Side-chain changes in a minibinder for a Sordaria 2EXR protein

The target is a 2EXR domain-containing protein from Sordaria, or possibly one domain of it, with this sequence: MSTTGTFHPFPRLPWELRAMIWKFAVVSREVDVRVVTRRIQGKLRIQLLSGTPPPAIVQVCKESRDLGVYQKAFAEIPVNTFDFQRKYVWINWEYDTIRVMMTNLGHFRYESIQNSIQRLSIDRDRLYSGEIDDLQGFKNLKQLYISTHDSWNFRWVFRENPLSCGQKNILIDDAEDYITLNSFEWDKQFDERLEYSTAAGMVLVGDDFVGVDLW

Its site combines helices, strands and loops, with aromatic and aliphatic surfaces among charged residues. The binder has 67 residues in three helices and starts as: SKNKTLFTMVVVQVVKDYMDANGIDYTDKDLDDLEKIVDDIYDEAMSEGKSGKELIEDTRKVVHSLI

Every structure and effect described here comes from computer prediction, not measurement. Each trial alters the best design so far, called the reference, and is compared with it. Residues numbered 150 or higher are the target's, and the others named are the binder's.

Q: In helix 1, Gln13 rests against the target's Thr198. With arginine in place of Gln13, does predicted binding go down?

A: No, it rises sharply, and this design becomes the reference. Arginine keeps the Thr198 contact and forms a salt bridge with Glu195, a likely source of the gain, although Leu6 loses touch with Trp152.

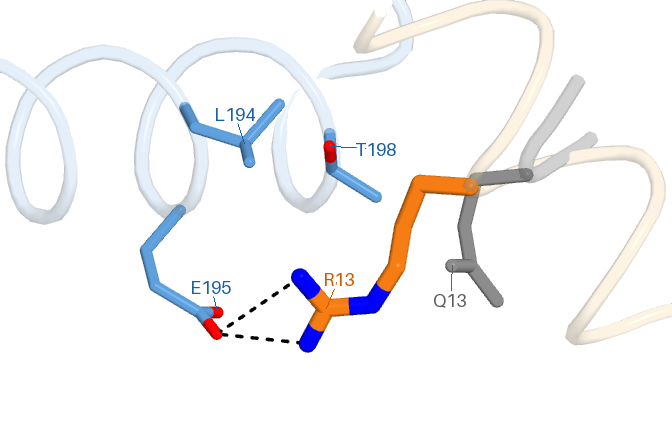
Arginine (orange) in place of Gln13 (gray), with target residues Leu194, Glu195 and Thr198 in blue. These views use one predicted model apiece and draw its polar contacts as dashes; a bond that most other predictions lack is treated as absent in the text.

Q: Met9, in helix 1, lies against the target's Trp156, Phe190 and Leu194. Is tryptophan in place of Met9 predicted to strengthen or weaken binding?

A: It is predicted to weaken binding greatly, so methionine stays. No reliable bound arrangement emerges. The rigid double ring is probably too bulky for this space.

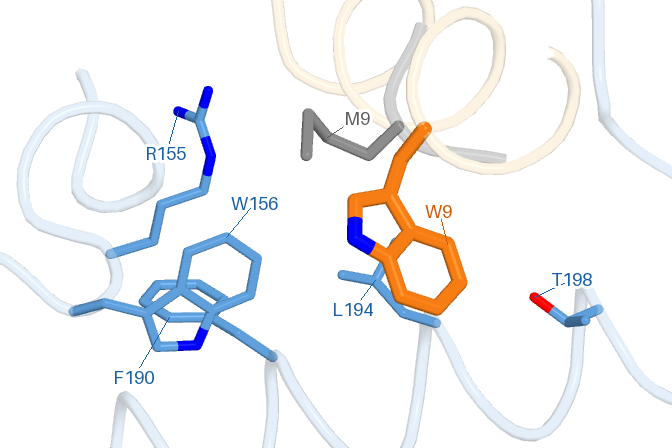
Tryptophan in place of Met9, with target residues Arg155, Trp156, Phe190, Leu194 and Thr198.

Q: Lys2, early in helix 1, forms salt bridges with the target's Asp174 and Asp177, hydrogen-bonds to Ser151 and touches Trp152. With arginine in place of Lys2, how well does the design bind?

A: Less well, by prediction, so lysine stays. Arginine keeps the same partners, which leaves the loss unexplained by contacts.

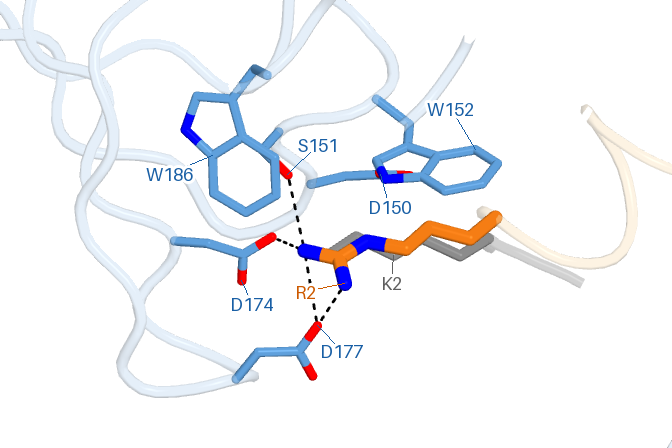
Arginine in place of Lys2, with target residues Ser151, Trp152, Asp174 and Asp177.

Q: Tyr18, in helix 1, leans on the target's Trp215. Does asparagine in place of Tyr18 leave the target more firmly bound?

A: No, about as firmly in the prediction, and the reference stands. Asparagine still reaches Trp215, suggesting that this contact needs no aromatic ring.

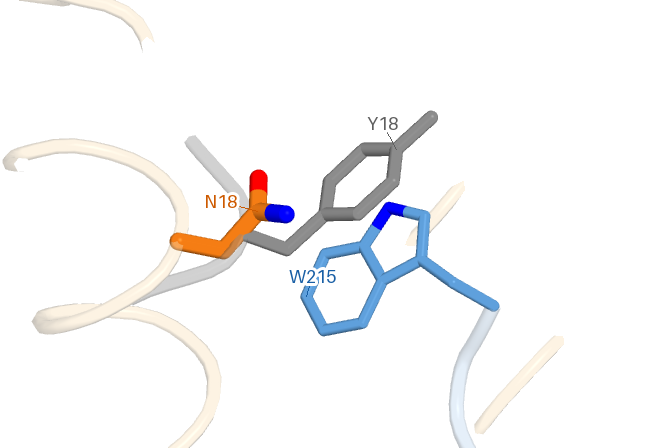
Asparagine in place of Tyr18, with the target's Trp215.

Q: Arg60, in helix 3, hydrogen-bonds to the target's Asp213 backbone and lies along Leu214. Is lysine in place of Arg60 worthwhile?

A: Not for binding, which is expected to stay level, so arginine remains. Lysine loses the hydrogen bond but touches Leu214 and Trp215, while the Gly52 backbone gains a bond to Asp208. Another long, positive side chain apparently serves.

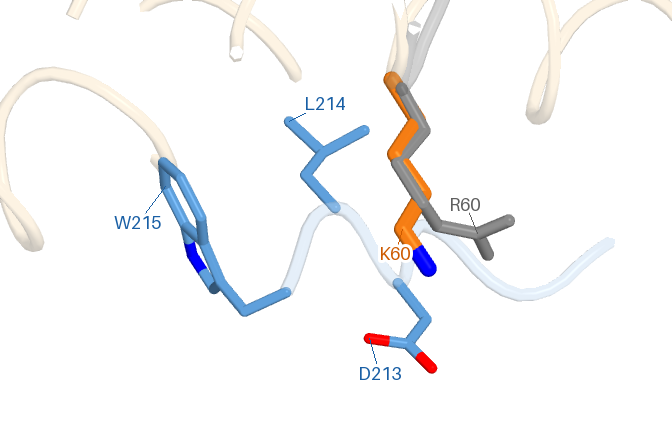
Lysine in place of Arg60, with target residues Asp213, Leu214 and Trp215.

Q: Asn3, in helix 1, only grazes the target's Leu204. Does glutamine in place of Asn3 hurt or help?

A: It helps predicted binding and joins the reference. Glutamine settles against Leu204 and hydrogen-bonds to the Gly206 backbone. Its extra methylene probably brings the amide within reach.

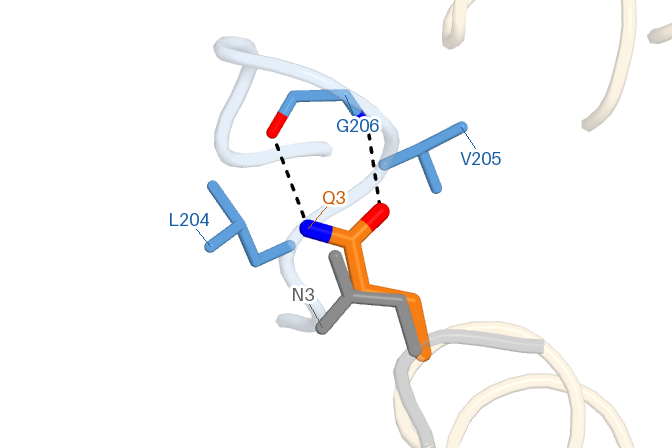
Glutamine in place of Asn3, with target residues Leu204, Val205 and Gly206.

Q: Arg60 still meets the target's Asp213 backbone and Leu214. With isoleucine in place of Arg60, does predicted binding go down?

A: Yes, steeply, and the change is dropped. The binder cannot be placed with confidence. Since lysine manages without the hydrogen bond, the likelier cause is lost length or charge, or isoleucine's branched shape.

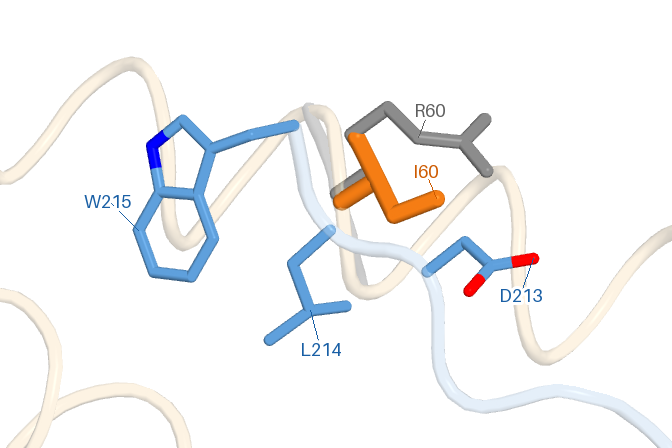
Isoleucine in place of Arg60, laid onto the earlier design's pose, with target residues Asp213, Leu214 and Trp215.

Q: Met9 sits among the target's Trp156, Phe190 and Leu194. Is glutamine in place of Met9 predicted to strengthen or weaken binding?

A: Neither, and methionine stays. Glutamine keeps those neighbors and adds Arg155. Leu6 trades Ser197 for Val203, and Val10 loses both. Set beside the tryptophan result, this suggests that a slim, flexible shape matters more here than being nonpolar.

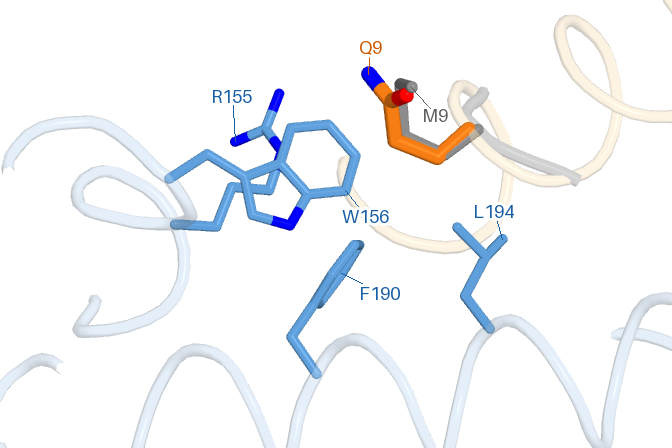
Glutamine in place of Met9, with target residues Arg155, Trp156, Phe190 and Leu194.

Q: This trial puts leucine in place of Lys2, phenylalanine in place of Val11, leucine in place of Tyr42 and tyrosine in place of Gly52. Lys2 pairs with the target's Asp174 and Asp177, Val11 brushes Val212 and Leu214, Tyr42 in helix 2 has no steady target contact, and Gly52 in helix 3 skims Val205 and Val210. How well does the variant bind?

A: Far less well, by prediction, and nothing is kept. No dependable pose emerges. Lost salt bridges or crowding by the new rings could be responsible, but the trial cannot separate them.

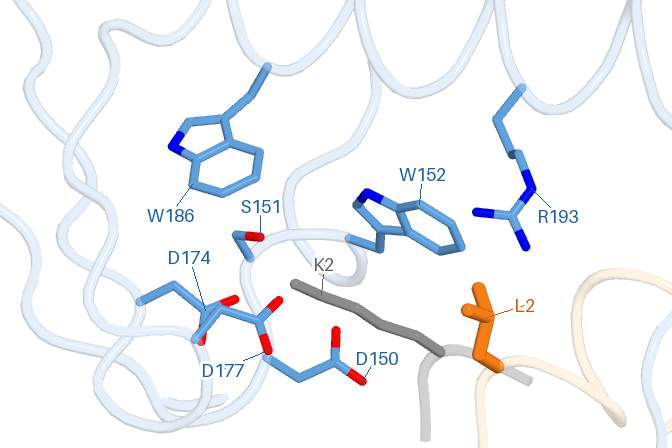
Leucine in place of Lys2, laid onto the earlier design's pose, with target residues Ser151, Trp152, Asp174 and Asp177.

Q: This trial puts isoleucine in place of Val14 in helix 1 and, in helix 3, valine in place of Ile56, valine in place of Thr59 and glutamate in place of Lys61. Val14 touches the target's Leu214, Ile56 meets Val210 and Val212, Thr59 grazes Leu214, and Lys61 has no steady target partner. Is the target bound more firmly?

A: Yes, firmer binding is predicted, and all four enter the reference. Ile14 covers Val212 as well as Leu214, Val56 keeps only Val210, and Gln3 gains Val205. Val59 still grazes Leu214, and Glu61 makes no lasting contact. Nonpolar packing may fit better, but no single change can be credited.

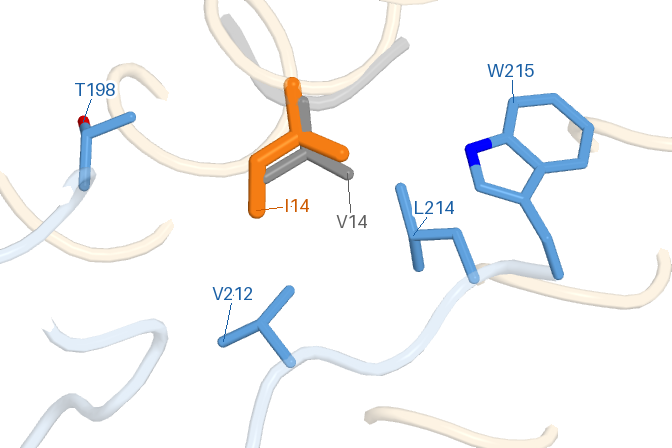
Isoleucine in place of Val14, with target residues Thr198, Val212, Leu214 and Trp215.

Q: Asp25, in a loop, has no steady contact with the target. Is glutamate in place of Asp25 worthwhile?

A: Not for binding, where no real difference is expected, so the reference stands. Glutamate keeps the charge and also stays off the target. The Lys2 backbone loses a hydrogen bond to Asp150 at no evident cost.

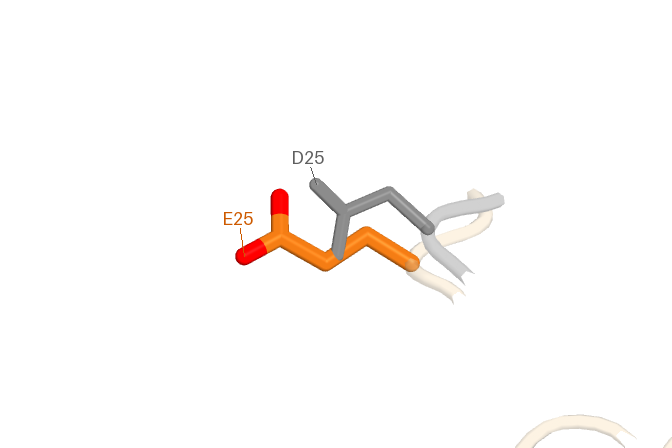
Glutamate in place of Asp25, with no target residue close enough to draw.

Q: This trial puts tryptophan in place of Phe7, glycine in place of Asp17, phenylalanine in place of Tyr18 and proline in place of Gly52. In helix 1, Phe7 covers the target's Val203 and Val205, Asp17 brushes Thr198, and Tyr18 meets Trp215. The Gly52 backbone hydrogen-bonds to Asp208. Does the set hurt or help?

A: It hurts predicted binding badly and is discarded. Trp7 adds Val212, Gly17 leaves Thr198, Phe18 keeps Trp215, and Pro52 touches Val205 and Val210 but loses the Asp208 bond. Ser1 and Lys2 lose backbone bonds to Asp150. Proline lacks an amide hydrogen and glycine tends to loosen helices, so either may contribute, though neither is tested alone.

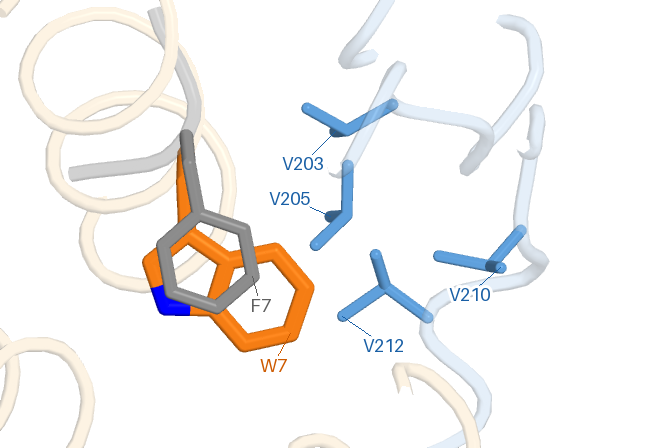
Tryptophan in place of Phe7, with target residues Val203, Val205, Val210 and Val212.

Q: Ile41, in helix 2, makes no lasting target contact. With valine in place of Ile41, does predicted binding go down?

A: No, it stays level, and isoleucine remains. Valine is likewise off the interface. The Ser1 and Lys2 backbone bonds to Asp150 disappear, suggesting that they are dispensable.

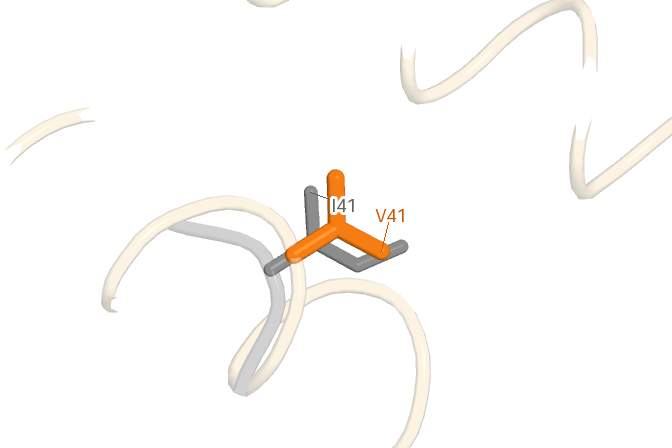
Valine in place of Ile41, with no target residue close enough to draw.

Q: Asp17 lightly touches the target's Thr198. Is asparagine in place of Asp17 predicted to strengthen or weaken binding?

A: Neither, so the reference stands. Asparagine touches Thr198 just as lightly, and Gln3 loses Val205. The negative charge here seems to matter little.

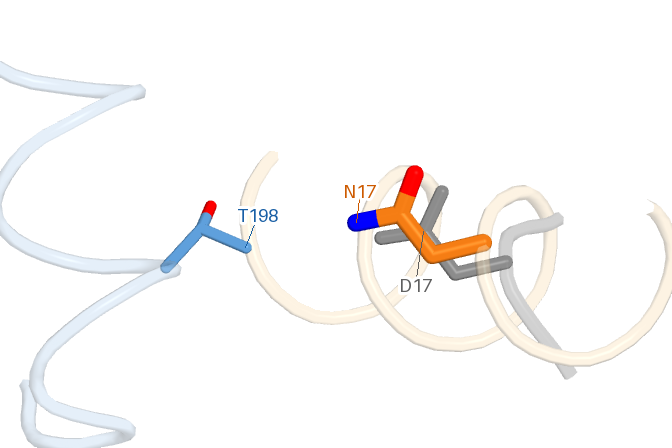
Asparagine in place of Asp17, with the target's Thr198.

Q: Ile67, at the binder's tail, grazes the target's Trp215. With valine in place of Ile67, how well does the design bind?

A: About as well as before, by prediction, and isoleucine stays. Valine also grazes Trp215, while Gln3 loses Val205. So marginal a contact is probably indifferent to one carbon.

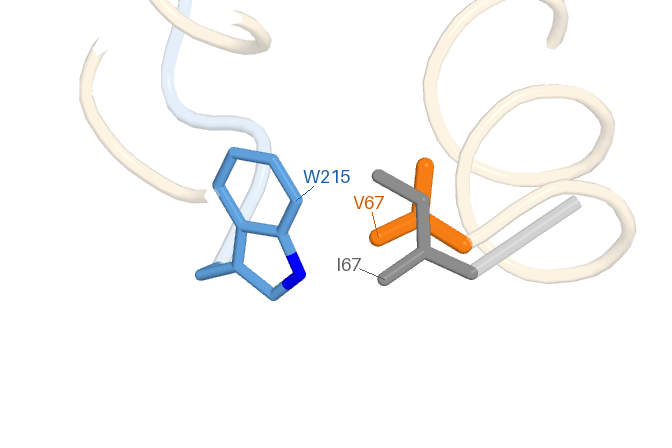
Valine in place of Ile67, with the target's Trp215.

Q: Lys2 engages the target's Asp150, Ser151, Trp152, Asp174 and Asp177. Does asparagine in place of Lys2 leave the target more firmly bound?

A: No, far weaker binding is predicted, so lysine stays. Asparagine retains only Trp152, Ser1 loses Asp150, and Thr5 and Met9 lose Phe190. A short, neutral side chain cannot form the salt bridges. Because arginine also falls short, lysine's shape probably matters alongside its charge.

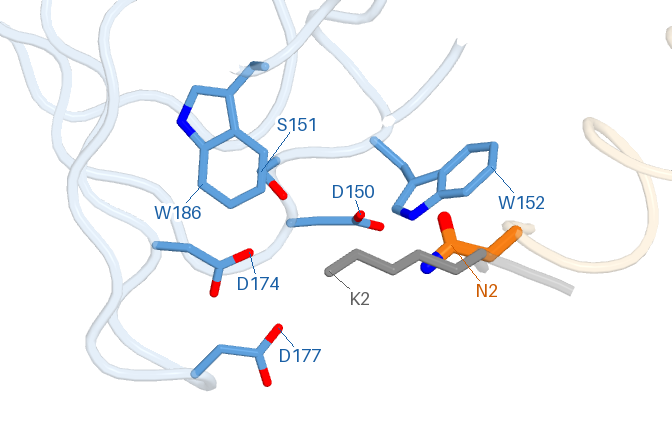
Asparagine in place of Lys2, with target residues Asp150, Ser151, Trp152, Asp174 and Asp177.

Q: Leu6, in helix 1, nestles against the target's Arg193, Leu194 and Ser197. Is valine in place of Leu6 worthwhile?

A: Probably not, as binding is predicted to fall sharply, and leucine stays. Valine touches only Trp152, Lys2 loses Asp150, and Thr5 and Met9 lose Phe190. The shorter side chain probably cannot reach the target helix, unsettling its neighbors.

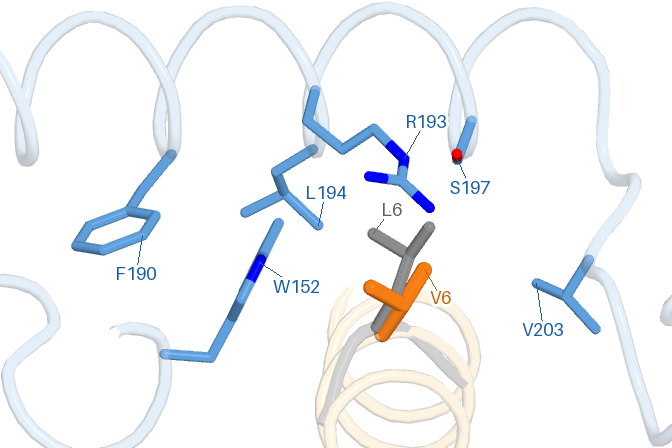
Valine in place of Leu6, with target residues Trp152, Phe190, Arg193, Leu194 and Ser197.

The best design carries Gln3, Arg13, Ile14, Val56, Val59 and Glu61. Its interface is confidently modelled, and it is predicted to bind far better than the start. Its sequence is: SKQKTLFTMVVVRIVKDYMDANGIDYTDKDLDDLEKIVDDIYDEAMSEGKSGKELVEDVREVVHSLI

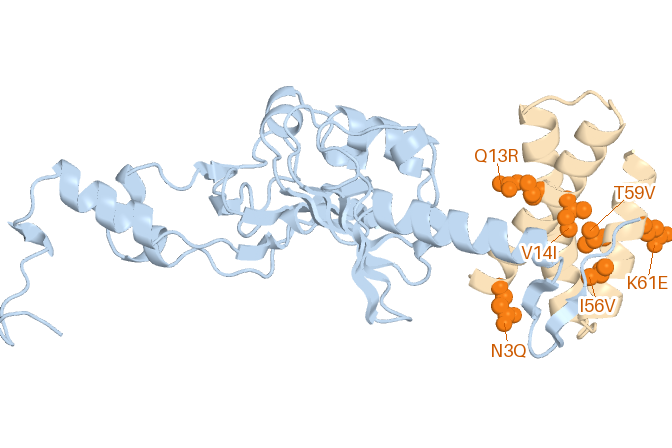
The final complex, with the target pale blue, the binder pale orange and side chains that differ from the start as orange spheres.

The predictions favor a binder anchored through helix 1, with lysine at position 2 for the target's Asp174 and Asp177, glutamine at 3 to reach the Gly206 backbone, leucine at 6 against Leu194, and a slim, flexible side chain at 9. They favor arginine at 13, although in the final model it rests on Leu194 and Thr198 without the Glu195 salt bridge. Nonpolar residues at 7, 10, 14 and 56 cover the target's Val203, Val205, Val210, Val212 and Leu214, and position 60 suits a long, positive side chain.

The predictions disfavor replacing Lys2, shortening Leu6, and putting tryptophan at 9 or isoleucine at 60. Both sets that replace Gly52 fare poorly, though its share is unknown. The single changes tried at 17, 18, 25, 41 and 67 make little predicted difference.